Shaping an antibody against a dinitrogenase cofactor biosynthesis domain

The surface we are looking at consists of a helix, a neighbouring strand and the loop that follows that strand, with acidic, basic and hydrophobic side chains close together. It belongs to a dinitrogenase iron-molybdenum cofactor biosynthesis domain-containing protein from the Bacteroidota/Chlorobiota group, and an antibody Fv covers it.

Here is the target: MNEILKFAFAVNHSNLFEQKHFGDADKFIIYALNGKEISFVDEVENPYRIFKEEKKHGSQQKGKAIIHLLKDEGVKVFVSRQFGQNIKVINSHFIPVIVSVEEPIEAIEILKRHINWIEDELINKSSDYKLFLMKKGILKTIIKK

And here is the starting antibody: VH: QVQLQESGPGLVKPSETLSLTCTVSGFSVSDYATHWVRQAPGKGLEWLGVIFDPDFALYNTPFTSRLTISVDTSKNQFSLKLSSVTAADTAVYYCARESRASFPHWGQGTLVTVSS VL: EIVLTQSPDFQSVTPKEKVTITCRASQSVGKGLHWYQQKPDQSPKLLIKHATKLQSGIPSRFSGSGSGTDFTLTINSLEAEDAATYYCQQHYTELITFGQGTKLEIK

Structure prediction before any mutation:
């Protein structure tokens, strides 16, 4: 990896994590790892938040649209409360992190303490990343995909 | 370098199908959303639709019955077909690549005239 | 459909002056509004993204402001090359719309 590590946080307009799926978020806040700090880079409005996916089983249209939306951001880590059925398309492009906290600052502090787990996943893989769960101030992996 | 180039017939008869191709280089069509936008002479810009992958496209409401956008990943190309054209479909047609919900990359545009 | 209404439709301006163009959305678009410059017989050129962010390679005399329904493109110290038509565009929803355009001419 020769680029700065970046994160996309699925949030509402109040800058709290979206309670529903990442695809329902009002916007994505982009953060970057600079040394030991994770700091704000930019925001990207989510034009697909109200888009209704096809009712066929396994639809992943929101995830596909959002991957293209964020392609030039250089994001490697996607942080959200839920990914739903779109997890399969998301984890082929990003390291997915599920949060239980409301505020990005809390998630940032936990990510900073456990950043080596994220970096190890990026070194060992280029797609089909492990799912990470942020629980009780600890970052854990979930083996089942 | 990112480049997009529209191609196709410059003249189409009324009631026929307008067919255009956008050939791209400097990126893979599988990685980015590509849009079609048109501009009637002396008029503003009108968004037509977008394609994300071979089985997922979105169209502007007035065009849902007449417009098909497709992609050929092996040729790195996007295509537009607009059926049942009239003089109102005379315009410069652009393909554009989306980034961050805006269009930093556009083709040069190609004029299509609908005339009998 | 989100309608974008630009003001003015046309303005004749003098070099070195500050120029302000407005775009009003029929409903809130957050910061999902972008600005383009188009010269005759050329493709549109992205100037400002997400209401306020200057696109790479665009001169710093261009700036954008606003959120929600009211947006402004400002050209501080106009240059002769800035004569063009300017468009706002929203991508706050999956259905993209453009403003009707504002044409600037140099006196």

Every structure and every change in binding here is computed, and none has been checked by measurement. Residues are numbered sequentially along each chain, not by an antibody scheme. Each mutant is built on the best design so far, which I call the template.

We begin with tyrosine in place of heavy-chain Ser99, a CDR-H3 residue that hydrogen-bonds to target Asp72. Introducing it raises the predicted affinity, and this mutant becomes the template. The tyrosine lies against Asp72 and bonds to its backbone, so the added contact surface may be what helps.

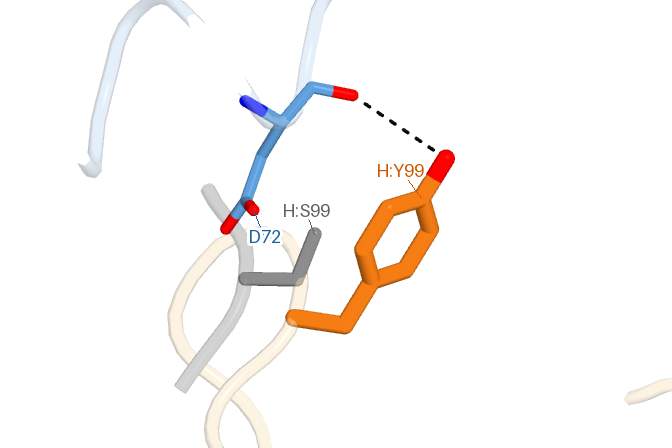
Tyrosine in place of heavy-chain Ser99 beside target Asp72, with the old side chain gray, the new one orange and the target blue. Here and below, any dashes link polar atoms that lie close in one sampled model; the text counts only contacts that most of the models share.

Next, glutamine replaces heavy-chain Ala33, which rests on target His68, and leucine replaces heavy-chain Arg100, which pairs with target Glu73. Threonine replaces light-chain Lys53, which pairs with target Asp42, and histidine replaces light-chain Glu94, which meets target Pro47 and Tyr48. These mutations leave the modelled hold tighter, and all four go forward.

The leucine reaches target Val44 and Leu70, a hydrophobic patch that plausibly suits it better than a charged side chain. The glutamine stays on His68, the threonine hydrogen-bonds to Asp42, and the histidine adds contact with target Phe51. We cannot credit any one of them alone.

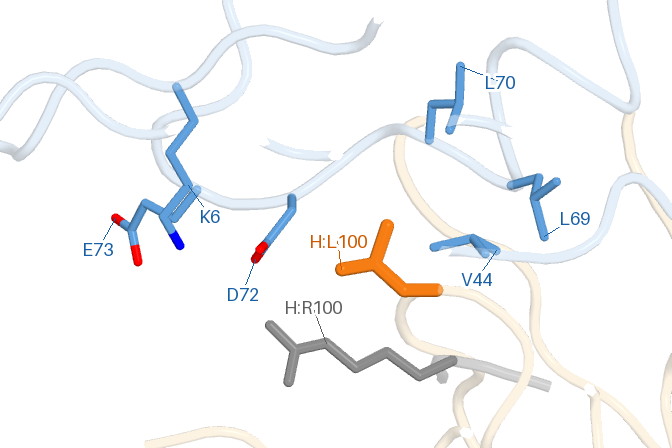
Leucine in place of heavy-chain Arg100, with target Val44, Leu70, Asp72 and Glu73.

Now take valine in place of heavy-chain Gln33, in CDR-H1 against target His68. This mutant is one to drop, as it is predicted to bind worse. Valine still touches His68, but heavy-chain Phe52 loses its backbone hydrogen bond to that histidine. Perhaps branching so near the backbone disturbs the local fit.

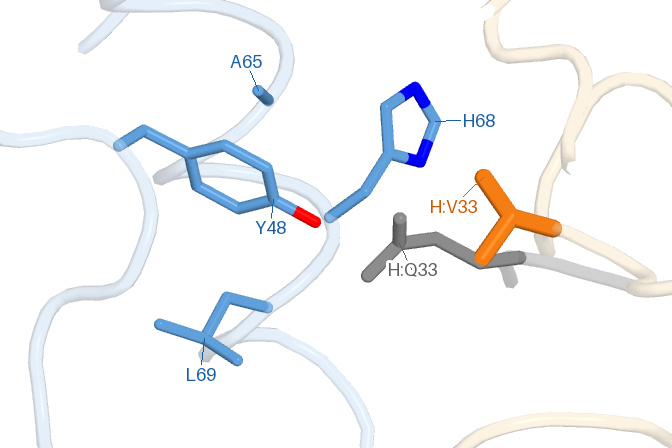
Valine in place of heavy-chain Gln33, with target Tyr48, Ala65, His68 and Leu69.

In CDR-L1, light-chain Gly30 only grazes target Glu45. Given valine in its place, the mutant is expected to roughly equal the template, which we retain. Valine contacts target His13 and Glu45, but neighbouring hydrogen bonds to target Glu45 and Asp42 disappear, so gains and losses may cancel.

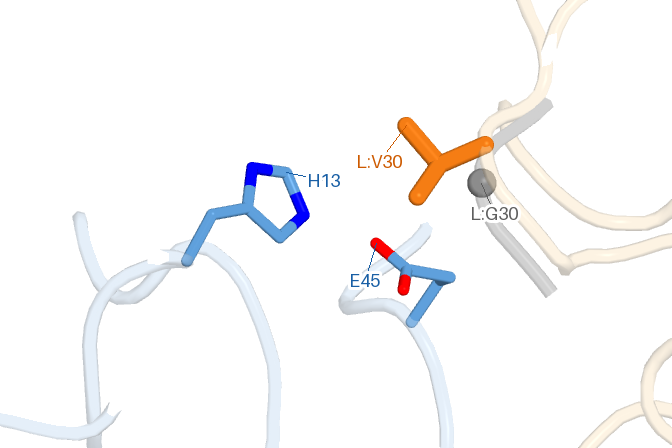
Valine in place of light-chain Gly30, with target His13 and Glu45.

Consider tyrosine in place of heavy-chain Phe56, which lies on target Phe51 and Gln61. With it come methionine in place of heavy-chain Ala101, at the fringe of target Val44 and Leu69, and histidine in place of light-chain Tyr92, on target Glu45. Introducing these sharply lowers the predicted affinity. No reliable bound arrangement emerges, so contacts cannot tell us why.

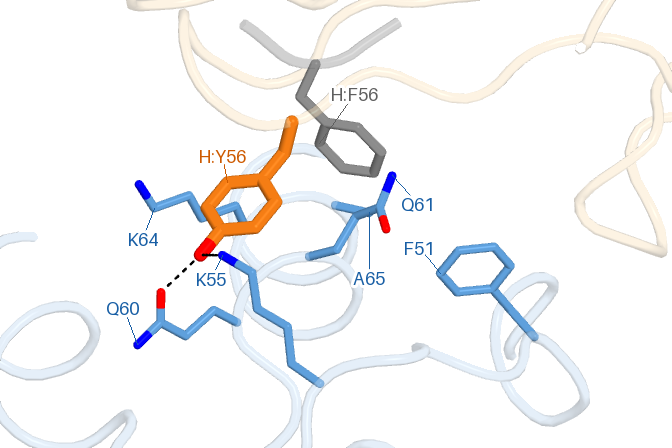
Tyrosine in place of heavy-chain Phe56, with target Phe51, Gln61, Lys64 and Ala65.

Another mutant has glutamine in place of heavy-chain Glu98 and phenylalanine in place of heavy-chain Tyr99, which skim target Leu69 and Asp72 respectively. Valines replace light-chain Gly32, just within reach of target Glu45, and light-chain Tyr92, which rests on it. This leaves the computed hold far looser than the template's.

Both valines meet Glu45 and the phenylalanine meets Asp72, but heavy-chain Leu100 leaves target Val44 and Leu70, and light-chain Lys31 loses its backbone bond to Glu45. The antibody may be displaced from the strand, though no single mutation can be blamed.

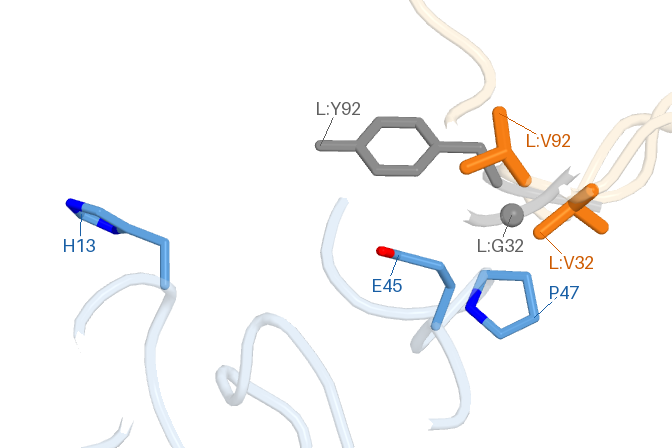
Valines in place of light-chain Tyr92 and Gly32, with target His13, Glu45 and Pro47.

What about threonine in place of heavy-chain Ser102, which has no lasting contact with the target? This mutant is predicted to bind worse, and we drop it. Threonine makes no steady contact either. Light-chain Thr53 loses its hydrogen bond to target Asp42 while other contacts form, so the cause is unclear and probably indirect.

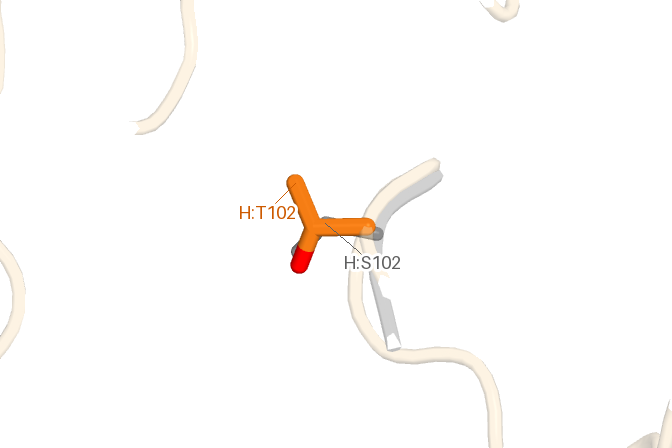
Threonine in place of heavy-chain Ser102, with no target residue near enough to draw.

Now threonine replaces heavy-chain Phe56, the partner of target Phe51 and Gln61, while arginine replaces light-chain Gly30 and tyrosine replaces light-chain Thr93, which brush target Glu45 and Pro47 respectively. Given these mutations, the mutant is expected to fall far short of the template. The arginine forms a salt bridge with Glu45 and the tyrosine finds target Ile50, but the threonine misses Phe51. Losing that aromatic contact may outweigh the additions.

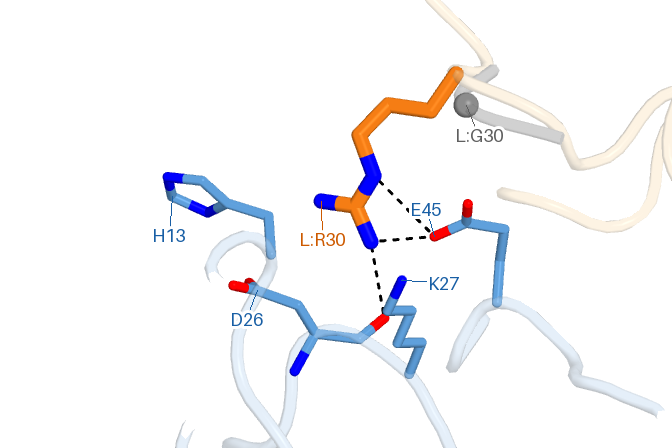
Arginine in place of light-chain Gly30, with target His13, Asp26, Lys27 and Glu45.

In the next mutant, alanine replaces heavy-chain Gln33 on target His68, and leucine replaces heavy-chain Phe56 on target Phe51 and Gln61. Phenylalanine replaces light-chain Tyr92 on target Glu45, and glutamate replaces light-chain His94 on target Tyr48 and Phe51. Introducing the set greatly lowers the modelled affinity. The new phenylalanine adds target Arg49 and the alanine keeps His68, but neither the leucine nor the glutamate packs against Phe51, which may account for the loss.

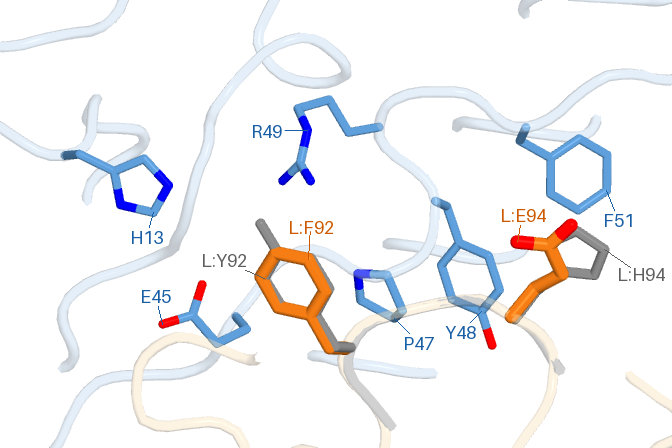
Phenylalanine in place of light-chain Tyr92 and glutamate in place of light-chain His94, with target Glu45, Pro47, Tyr48, Arg49 and Phe51.

Then we have leucine alone in place of heavy-chain Phe56, the CDR-H2 ring against target Phe51 and Gln61. It leaves the predicted hold far looser. Leucine keeps Gln61 and loses Phe51, and this time no other mutation shares the blame. Being hydrophobic is apparently not enough here, and the reach and flat face of the ring probably matter.

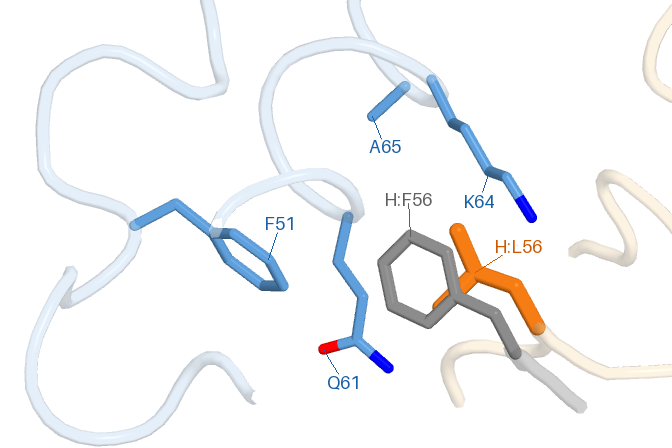
Leucine in place of heavy-chain Phe56, with target Phe51, Gln61, Lys64 and Ala65.

Next, alanine replaces heavy-chain Gln33 on target His68, serine replaces heavy-chain Tyr99, now only lightly touching target Asp72, and proline replaces light-chain Gly30 at the edge of target Glu45. This mutant is a keeper, predicted to bind better, and becomes the template.

The serine hydrogen-bonds to Asp72 and to the backbone of target Lys71, while the alanine scarcely reaches His68. The proline settles against Glu45 and may stiffen its loop. Their separate effects are unknown, but notice that two of them restore starting residues. An early gain may not stay useful once its neighbours change.

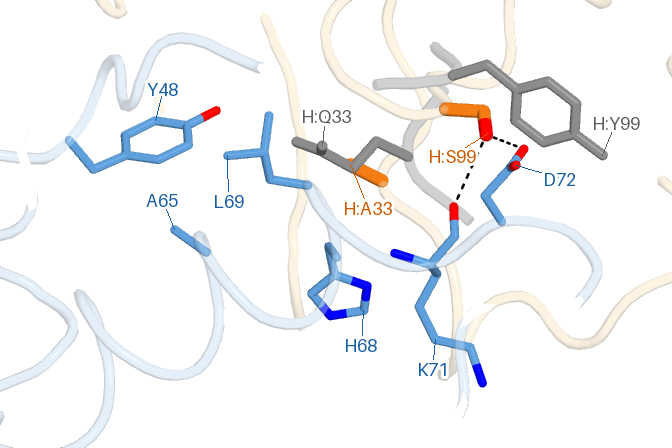
Serine in place of heavy-chain Tyr99 and alanine in place of heavy-chain Gln33, with target His68, Leu69, Lys71 and Asp72.

Now histidine replaces heavy-chain Ser99, bonded to target Lys71 and Asp72. Arginine replaces light-chain Lys49 in the framework and tyrosine replaces light-chain Thr93, which make glancing contact with target Asp42 and Pro47 respectively. Given these, binding is expected to fall well below the template's.

The histidine bonds to target Asp72 and Glu73, the arginine pairs with Asp42, and the tyrosine touches target Ile50. Yet heavy-chain Leu100 loses target Leu70 and its backbone bond to target Leu69. The new polar contacts may come at the cost of a well-seated CDR-H3.

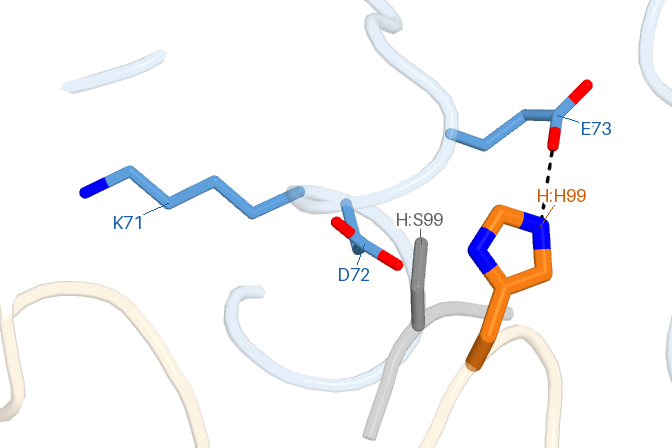
Histidine in place of heavy-chain Ser99, with target Lys71, Asp72 and Glu73.

Take glutamate in place of light-chain His94, which lies in CDR-L3 against target Tyr48 and Phe51. Introducing it keeps the computed affinity about level, and the template stays. Glutamate touches both rings and makes a backbone bond to target Pro47, suggesting that either side chain can supply the packing.

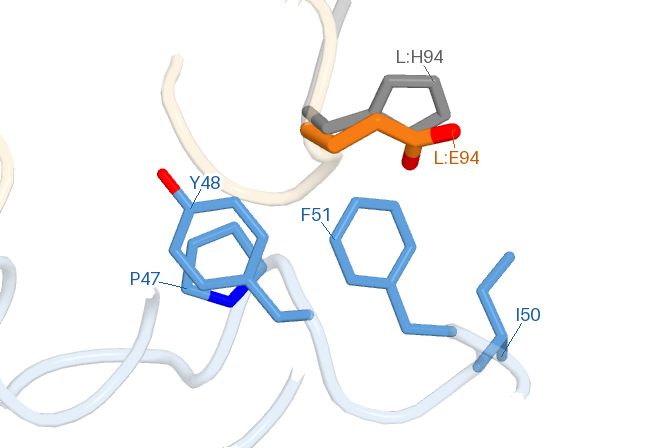
Glutamate in place of light-chain His94, with target Pro47, Tyr48, Ile50 and Phe51.

And lysine in place of light-chain Gly32, which hardly touches target Glu45? It leaves the predicted hold much looser, with no dependable bound structure. Although the charges look complementary, I suspect there is little room for a side chain, which would also fit the earlier mutant with valine here.

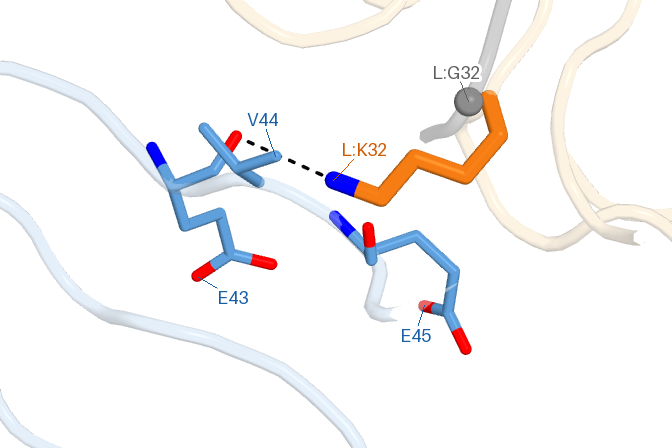
Lysine in place of light-chain Gly32, with target Glu43, Val44 and Glu45.

Now glutamine replaces heavy-chain Asp55, which grazes target Gln61, methionine replaces heavy-chain Leu58 on target Phe51, and arginine replaces light-chain Thr53, bonded to target Asp42. The prediction is no real gain and no real loss, so the template stands. The methionine adds target Tyr48, and the arginine pairs with Asp42 and bonds to the backbone of target Val41. The cost of ordering these flexible side chains may offset their extra contacts.

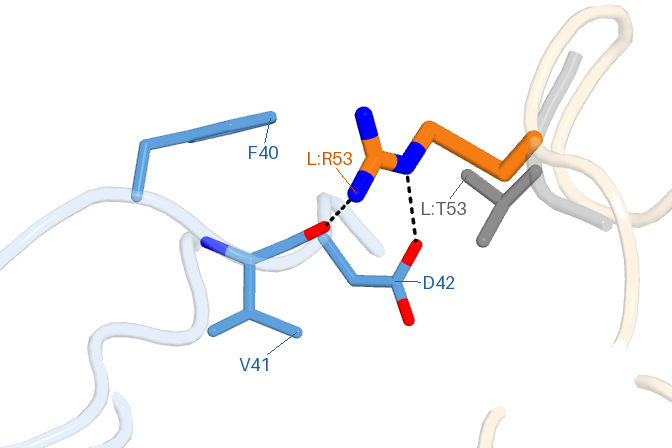
Arginine in place of light-chain Thr53, with target Phe40, Val41 and Asp42.

The best design overall is therefore the eleventh mutant, predicted to bind far better than the starting antibody. It carries leucine in place of heavy-chain Arg100, and proline, threonine and histidine in place of light-chain Gly30, Lys53 and Glu94.

Here is its sequence: VH: QVQLQESGPGLVKPSETLSLTCTVSGFSVSDYATHWVRQAPGKGLEWLGVIFDPDFALYNTPFTSRLTISVDTSKNQFSLKLSSVTAADTAVYYCARESLASFPHWGQGTLVTVSS VL: EIVLTQSPDFQSVTPKEKVTITCRASQSVPKGLHWYQQKPDQSPKLLIKHATTLQSGIPSRFSGSGSGTDFTLTINSLEAEDAATYYCQQHYTHLITFGQGTKLEIK

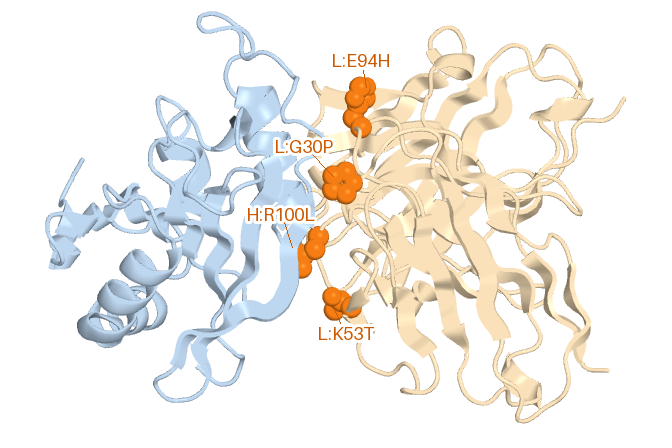
The whole final complex, with the target pale blue, the antibody pale orange and the side chains that differ from the start as orange spheres.

So what does this target want? Most clearly, the predictions favor phenylalanine at heavy-chain 56 against target Phe51, and glycine at light-chain 32 beside the strand. In the modelled interface, heavy-chain Phe52 also covers target Tyr48, Ala65 and His68, and light-chain Tyr92 spans target Glu45 and Arg49, though neither is tested alone.

On the evidence of combined mutations, they favor leucine at heavy-chain 100 on target Val44 and Leu70, a small hydrogen-bonding serine beside it for target Asp72, and proline at light-chain 30 on target Glu45. Light-chain 53 seems to accept threonine or arginine facing target Asp42, and light-chain 94 histidine or glutamate. The predictions argue against valine at heavy-chain 33, threonine at heavy-chain 102, bulk at light-chain 32, and giving up aromatic or hydrophobic packing for new salt bridges.